# Designing a minibinder for a Roadblock/LAMTOR2 domain

The target is a Roadblock/LAMTOR2 domain-containing protein from a Chloroflexota bacterium.

Target sequence: MTTKLTELLRTFQASTPGVLGAGVISADGFAIASELPQSVEERRVAAMAAAMLALGEQTTTEFEHGRLKRVFIEGTDGYTIIMSVGTEAVLSVVARKDAKLGLVFLQMERTAQALREAMA

Starting binder sequence: MSEREKAIAIIIEKLKELKNSDSPNDKKVFANAYELVMEFGPDGPEMTDEEKEKFRKRVREALAE

Computed backbone of the complex, before any changes:
């Protein structure tokens, strides 16, 4: 049985070259849905996403940047991008360095909106 | 065609769909997506300023139609 959220993540990944994995993570650090490579442990990915969300929100509060919109991490060989999905969850995406970032961002915005609608 | 060109074609197609939608949600998605797409371009931070400006001009022209 496949959830709607898992289907949205699969569609996102299929339409966005270079995406290695994606997840919908609660602010409490639980994966609500995920499509992750076998080489990674879902619980670790969810914990890392929640920690980045918490630190990002603390940072925006400390410096009066308003509400957290996204976290973008550029490594030498890849990207991690986190965007809000409503008030209680985030979309977290891991991508290769050769991903087309403009397309990744576009597809994440569309997917985040579809996720908000499915979770509402 | 190149992976960059394929990505640009898809980006423009999807931005047009969002821009032309009557949905308030799609209008919000368009605004957010457009901002990010124009900031980063198809290939992201390693693009030169000249490459980004060429891309931005192409997107503006496509969406003006």
């Amino acid at each position: 049985m496949t959830t709607k959220l898992t289907e949205l993540l699969r569609t996102f990944q299929a339409s966005t070259p270079g995406v290695l994995g994606a997840g919908v993570i609660s602010a409490d650090g639980f994966a609500i849905a995920s499509e992750l490579p076998q080489s990674v442990e879902e619980r670790r990915v969810a914990a890392m996403a929640a920690a980045m969300l918490a630190l990002g929100e603390q940072t925006t509060t400390e410096f009066e940047h308003g509400r957290l919109k996204r976290v973008f991490i550029e490594g030498t060989d890849g990207y991690t991008i986190i965007m809000s999905v409503g008030t209680e969850a985030v979309l977290s995406v891991v991508a290769r360095k050769d991903a087309k970032l403009g397309l990744v961002f576009l597809q994440m915005e569309r997917t985040a909106q579809a996720l908000r609608e499915a979770m509402a | 065609m190149s992976e960059r060109e394929k990505a640009i074609a898809i980006i423009i197609e999807k931005l047009k769909e969002l821009k032309n939608s009557d949905s308030p949600n799609d209008k919000k998605v368009f605004a957010n997506a457009y901002e990010l797409v124009m900031e980063f371009g198809p290939d992201g931070p390693e693009m030169t300023d000249e490459e980004k400006e060429k891309f931005r001009k192409r997107v503006r022209e496509a969406l003006a139609e």

All structures and binding outcomes here are computed predictions, not measurements.

## The binder's loop and first helix

The first mutant is p.Asp43Asn. In the binder's loop, Asp43 rests against target Lys100 and forms a salt bridge with it. The replacement is predicted to destabilize the complex, so the starting design remains the baseline. Asn43 only grazes target Lys100 and Leu101. Since asparagine is similar in size but neutral, the missing charge is the likely cause.

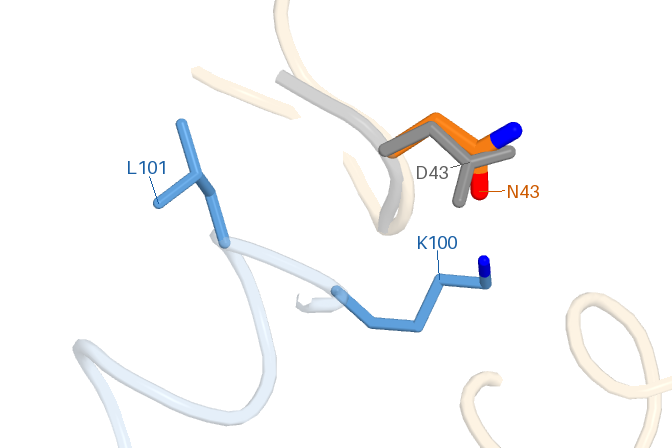
The p.Asp43Asn site beside target Lys100 and Leu101, with the old side chain gray, the new one orange and target residues blue. Throughout, dashed lines are the polar contacts of just the one model drawn; the description keeps to bonds found in a majority of the models.

In helix 1, p.Ile10Gln changes a residue lying against target Leu103. This mutant comes out ahead in the prediction and becomes the baseline. Gln10 keeps that contact, and binder Lys14 now reaches target Gln107. A long polar side chain may suit this spot, though the contacts offer little explanation.

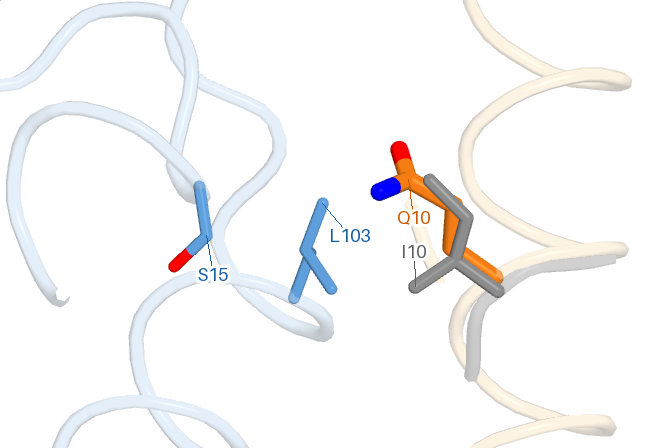
The p.Ile10Gln site with target Ser15 and Leu103.

The pair p.Leu18Val + p.Pro45Tyr alters Leu18 in helix 1, which meets target Arg110, and loop residue Pro45, which brushes target Glu74, Tyr79 and Leu101. It is computed to be strongly unfavorable. No reliable binding arrangement emerges, and the effects of shortening one side chain and removing a rigid proline cannot be separated.

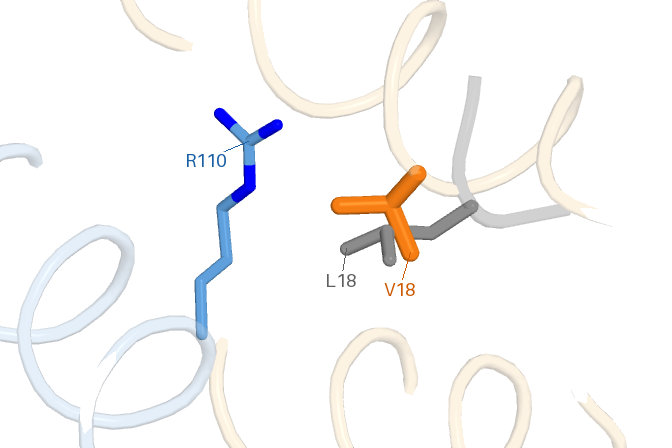
The p.Leu18Val site with target Arg110.

## Along the second helix

With p.Leu36Gly, helix 2 gives up a side chain that sits against target Arg70, Phe105 and Glu109. The change is predicted to be harmful. Gly36 makes no lasting contact with the target. Lost nonpolar packing probably matters, as may glycine's tendency to loosen helices.

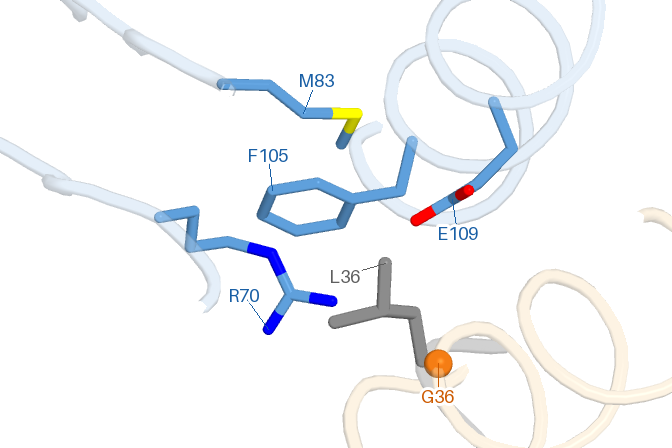
The p.Leu36Gly site with target Arg70, Phe105 and Glu109.

Earlier in this helix, p.Asn25Gln lengthens a residue that hydrogen-bonds to target Gln113 and Glu117. It is predicted to be harmless but offers no gain, so the baseline stands. Gln25 still touches target Gln113 but forms neither hydrogen bond, suggesting that these bonds contribute little.

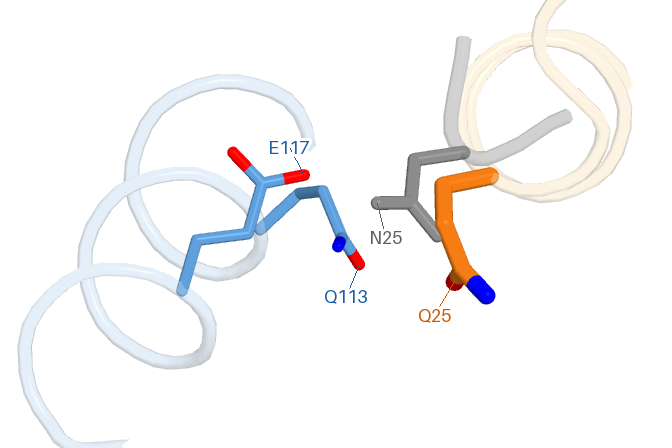
The p.Asn25Gln site with target Gln113 and Glu117.

Next, p.Leu18Ile + p.Phe40Trp changes the binder residues lying on target Arg110 and Phe105, respectively. The mutant comes out level in the prediction and is not retained. Ile18 keeps its partner and Trp40 adds target Phe72, while binder Lys14 loses its packing on target Arg110 and binder Val29 leaves target Glu109. Gains and losses may cancel.

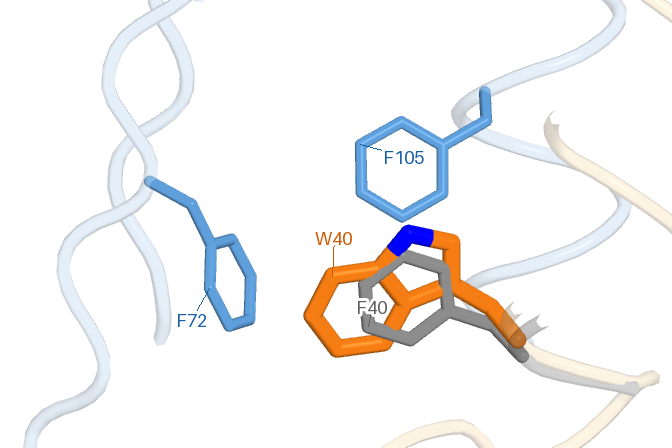
The p.Phe40Trp site with target Phe72 and Phe105.

In the mutant p.Val29Tyr, the original valine nestles among target Glu109, Arg110 and Gln113. The replacement is predicted to destabilize the complex severely. The binder has no dependable placement, plausibly because the ring cannot fit where valine sits between the helices.

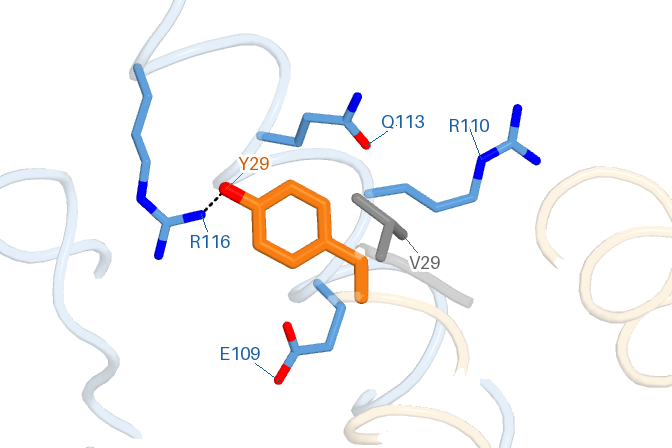
The p.Val29Tyr site with target Glu109, Arg110 and Gln113.

Further along helix 2, p.Val37Trp enlarges a residue touching target Gly102 and Leu106. It comes out far behind in the prediction, with no trustworthy arrangement of the complex. A target glycine lets the binder approach closely, which probably leaves no room for tryptophan.

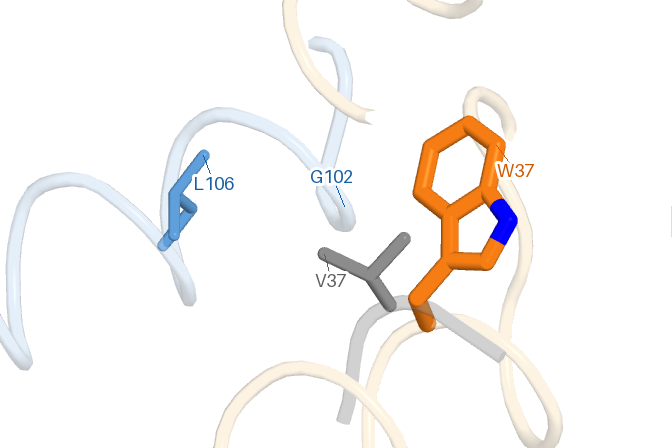
The p.Val37Trp site with target Gly102 and Leu106.

## The loop near target Lys97 and Lys100

The replacement p.Asp43Ser revisits the aspartate paired with target Lys100. It is computed to be unfavorable. Ser43 makes only glancing contact with target Ala99, Lys100 and Leu101. As with asparagine, a neutral polar group appears unable to substitute for the salt bridge.

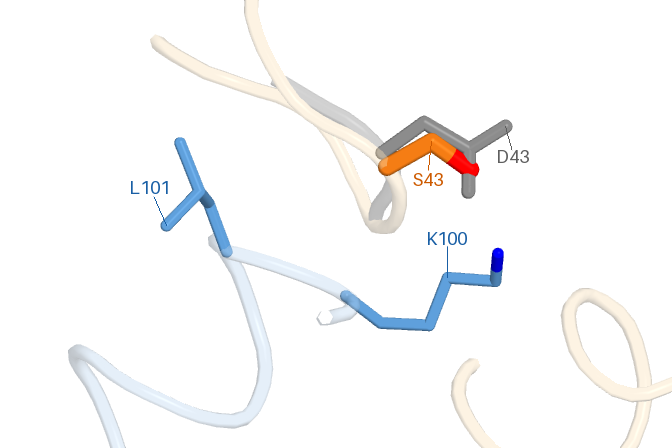
The p.Asp43Ser site with target Lys100 and Leu101.

Nearby, p.Glu46Ile changes a loop residue that only skims target Lys97. It is predicted to be very harmful. Ile46 finds no stable partner, binder Pro42 loses its backbone hydrogen bond to target Gly102, and binder Asp43 no longer packs against target Lys100. A residue with little direct contact may thus help position the whole loop.

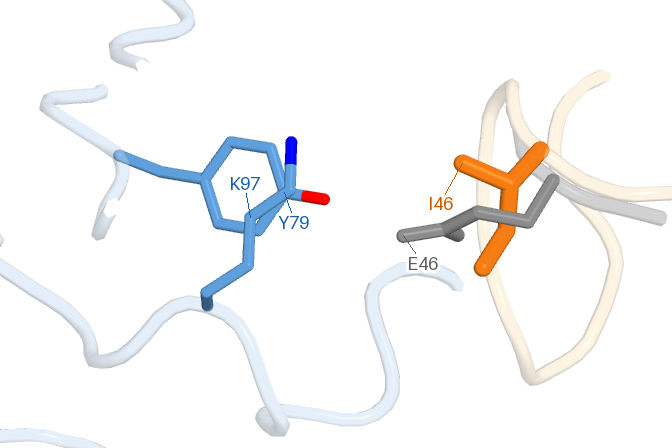
The p.Glu46Ile site with target Tyr79 and Lys97.

## Around target Leu106 and Arg110

The mutant p.Ile11Thr + p.Leu18Asn alters helix 1, where Ile11 covers target Gly102, Leu103 and Leu106, and Leu18 meets target Arg110. The prediction puts it far behind, without a credible binding position. Both replacements trade nonpolar surface for polar groups, which probably weakens packing, but neither can be blamed individually.

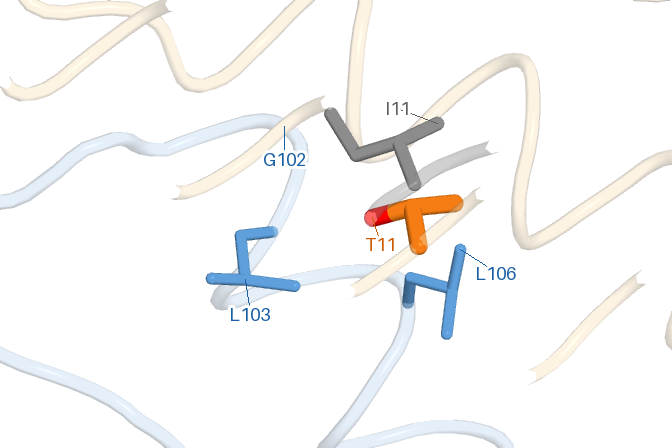
The p.Ile11Thr site, laid onto the baseline's pose, with target Gly102, Leu103 and Leu106.

In the same helix, p.Lys14Glu + p.Glu17Gln changes two charged residues. Lys14 touches target Leu106, Gln107 and the likewise positive Arg110, while Glu17 hardly reaches that arginine. The pair is predicted to stabilize the complex and joins Gln10 in the baseline.

Glu14 stays against target Leu106, hydrogen-bonds to target Gln107 and forms a salt bridge with target Arg110. Gln17 has no persistent contact, while binder Gln10 gains a hydrogen bond to the backbone of target Ser15. Turning repulsion into attraction is an appealing explanation, although neither replacement is tested alone.

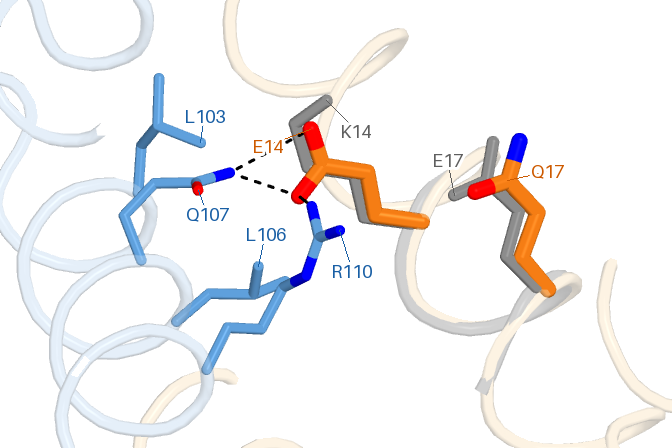
The p.Lys14Glu + p.Glu17Gln sites with target Leu106, Gln107 and Arg110.

## The loop and the helical faces

With p.Asp43Tyr, an aromatic ring takes the place of the loop's salt-bridge partner for target Lys100. This is computed to be highly unfavorable. Tyr43 lies against the lysine but cannot balance its charge. All three neutral substitutes fall behind, and bulk may explain tyrosine's larger penalty.

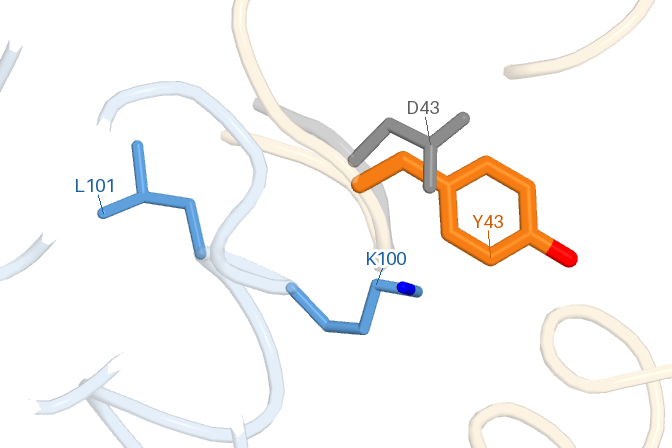
The p.Asp43Tyr site with target Lys100 and Leu101.

In helix 1, p.Leu15Arg changes a leucine that contacts target Leu106. The prediction is of a greatly destabilized complex, with no well-defined placement. Arginine probably forces a charge into a nonpolar patch, close to the target's positive Arg110.

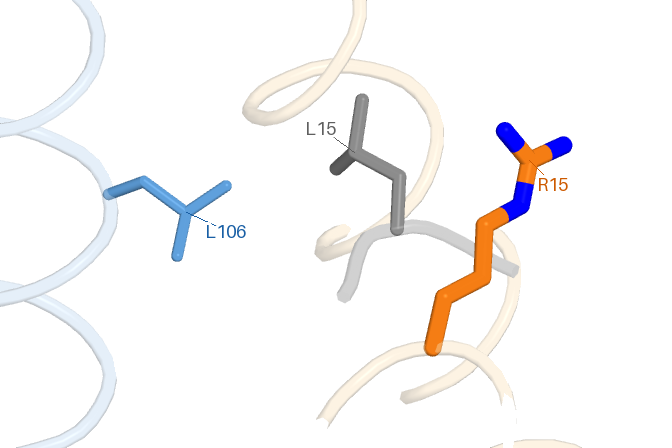
The p.Leu15Arg site, laid onto the baseline's pose, with target Leu106.

The mutant p.Val29Gln returns to the helix 2 valine among target Glu109, Arg110 and Gln113. It is predicted to be very harmful. Gln29 keeps the glutamate and glutamine contacts but misses the arginine. Binder Asn25 loses its hydrogen bonds and binder Leu36 leaves target Glu109, although binder Phe40 gains target Phe72. Together with tyrosine, this suggests that position 29 needs a compact side chain, however polar its neighbors.

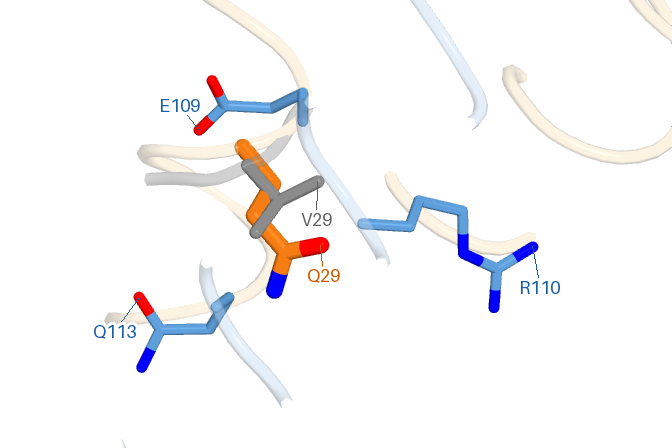
The p.Val29Gln site with target Glu109, Arg110 and Gln113.

## Around target Gly102 and Phe105

In p.Glu35Val + p.Leu36Glu, the original helix 2 glutamate lightly touches target Lys69, and the leucine rests on target Arg70, Phe105 and Glu109. The pair comes out far behind in the prediction. Val35 makes no sustained contact, and binder Pro45 leaves target Leu101. Glu36 forms salt bridges with target Lys69 and Arg70 but abandons Phe105. New charge pairs apparently cannot repay the lost packing, though Val35 may also contribute.

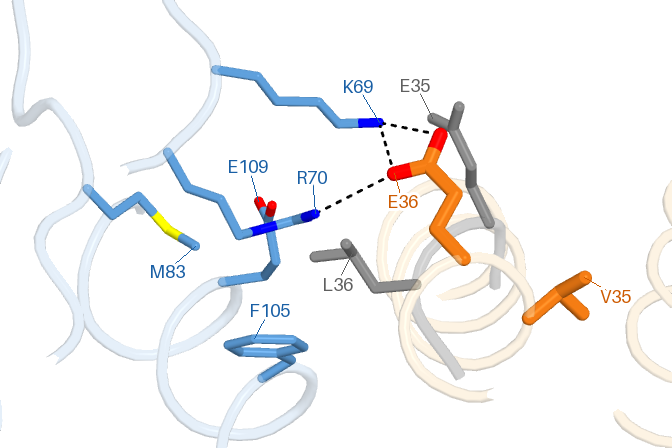
The p.Glu35Val + p.Leu36Glu sites with target Lys69, Arg70 and Phe105.

The replacement p.Pro42Val changes a loop residue whose backbone hydrogen-bonds to those of target Leu101 and Gly102. It is predicted to be helpful and enters the baseline. Val42 preserves these bonds, and binder Ala7 gains target Leu103. Binder Asn25 loses its hydrogen bond to target Gln113, and binder Asp43 keeps only its salt bridge to target Lys100. Removing proline's ring may let the loop settle differently, but the contacts give no clear reason.

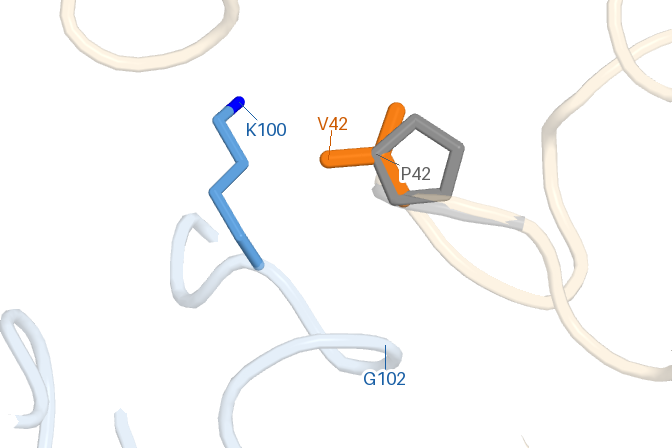
The p.Pro42Val site with target Lys100 and Gly102.

The mutant p.Leu36Phe + p.Phe40Val redistributes bulk in helix 2. Leu36 contacts target Arg70, Phe105 and Glu109, while Phe40 lies against target Phe72 and Phe105. It is computed to be strongly unfavorable. Phe36 loses target Glu109, and Val40 scarcely reaches target Gly102 and Phe105. Binder Asn25 and Asn32 gain hydrogen bonds to target Gln113 and Glu109, respectively. These seem not to offset the poorer aromatic packing, although either replacement could be responsible.

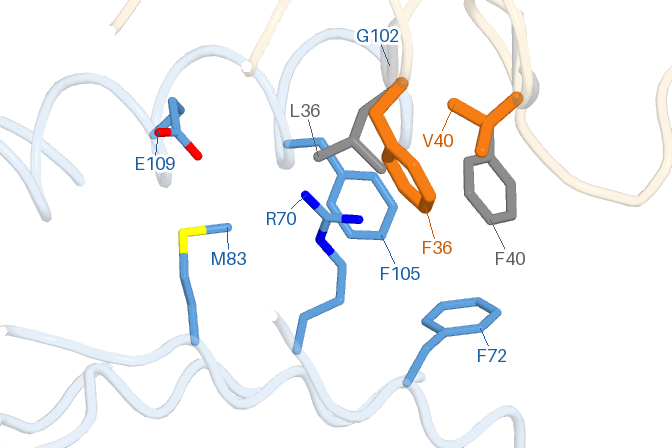
The p.Leu36Phe + p.Phe40Val sites with target Arg70, Phe72 and Phe105.

## The complete interface

The best design carries p.Ile10Gln + p.Lys14Glu + p.Glu17Gln + p.Pro42Val. It comes out far ahead of the start in the prediction, and its interface is modelled with confidence.

Final binder sequence: MSEREKAIAQIIEELKQLKNSDSPNDKKVFANAYELVMEFGVDGPEMTDEEKEKFRKRVREALAE

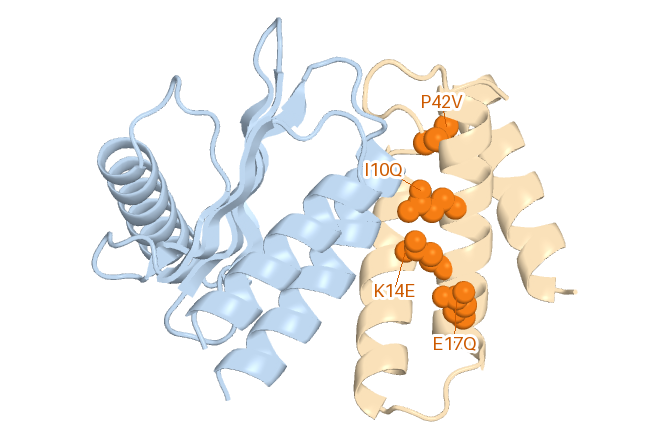
The final complex, with the target pale blue, the binder pale orange and side chains that differ from the start as orange spheres.

The predictions favor a snug nonpolar surface over target Gly102, Leu103 and Leu106, supplied by binder Ile11, Leu15, Ala33 and Val37. Binder position 29 suits a compact valine. Target Phe105 is best covered by leucine at binder position 36 and an aromatic residue at 40, while leucine or isoleucine at 18 can rest on target Arg110.

Around this core, the predictions favor negative charge at binder position 43, facing target Lys100, and probably at 14, facing target Arg110. Glutamine suits binder position 10. The binder's loop fares best with Val42, Glu46 and intact backbone hydrogen bonds to target Leu101 and Gly102.

The changes to avoid, by these predictions, are larger side chains at binder positions 29 and 37, charge in the nonpolar patch, a neutral residue at 43, isoleucine at 46, and new polar contacts that come at the expense of close packing.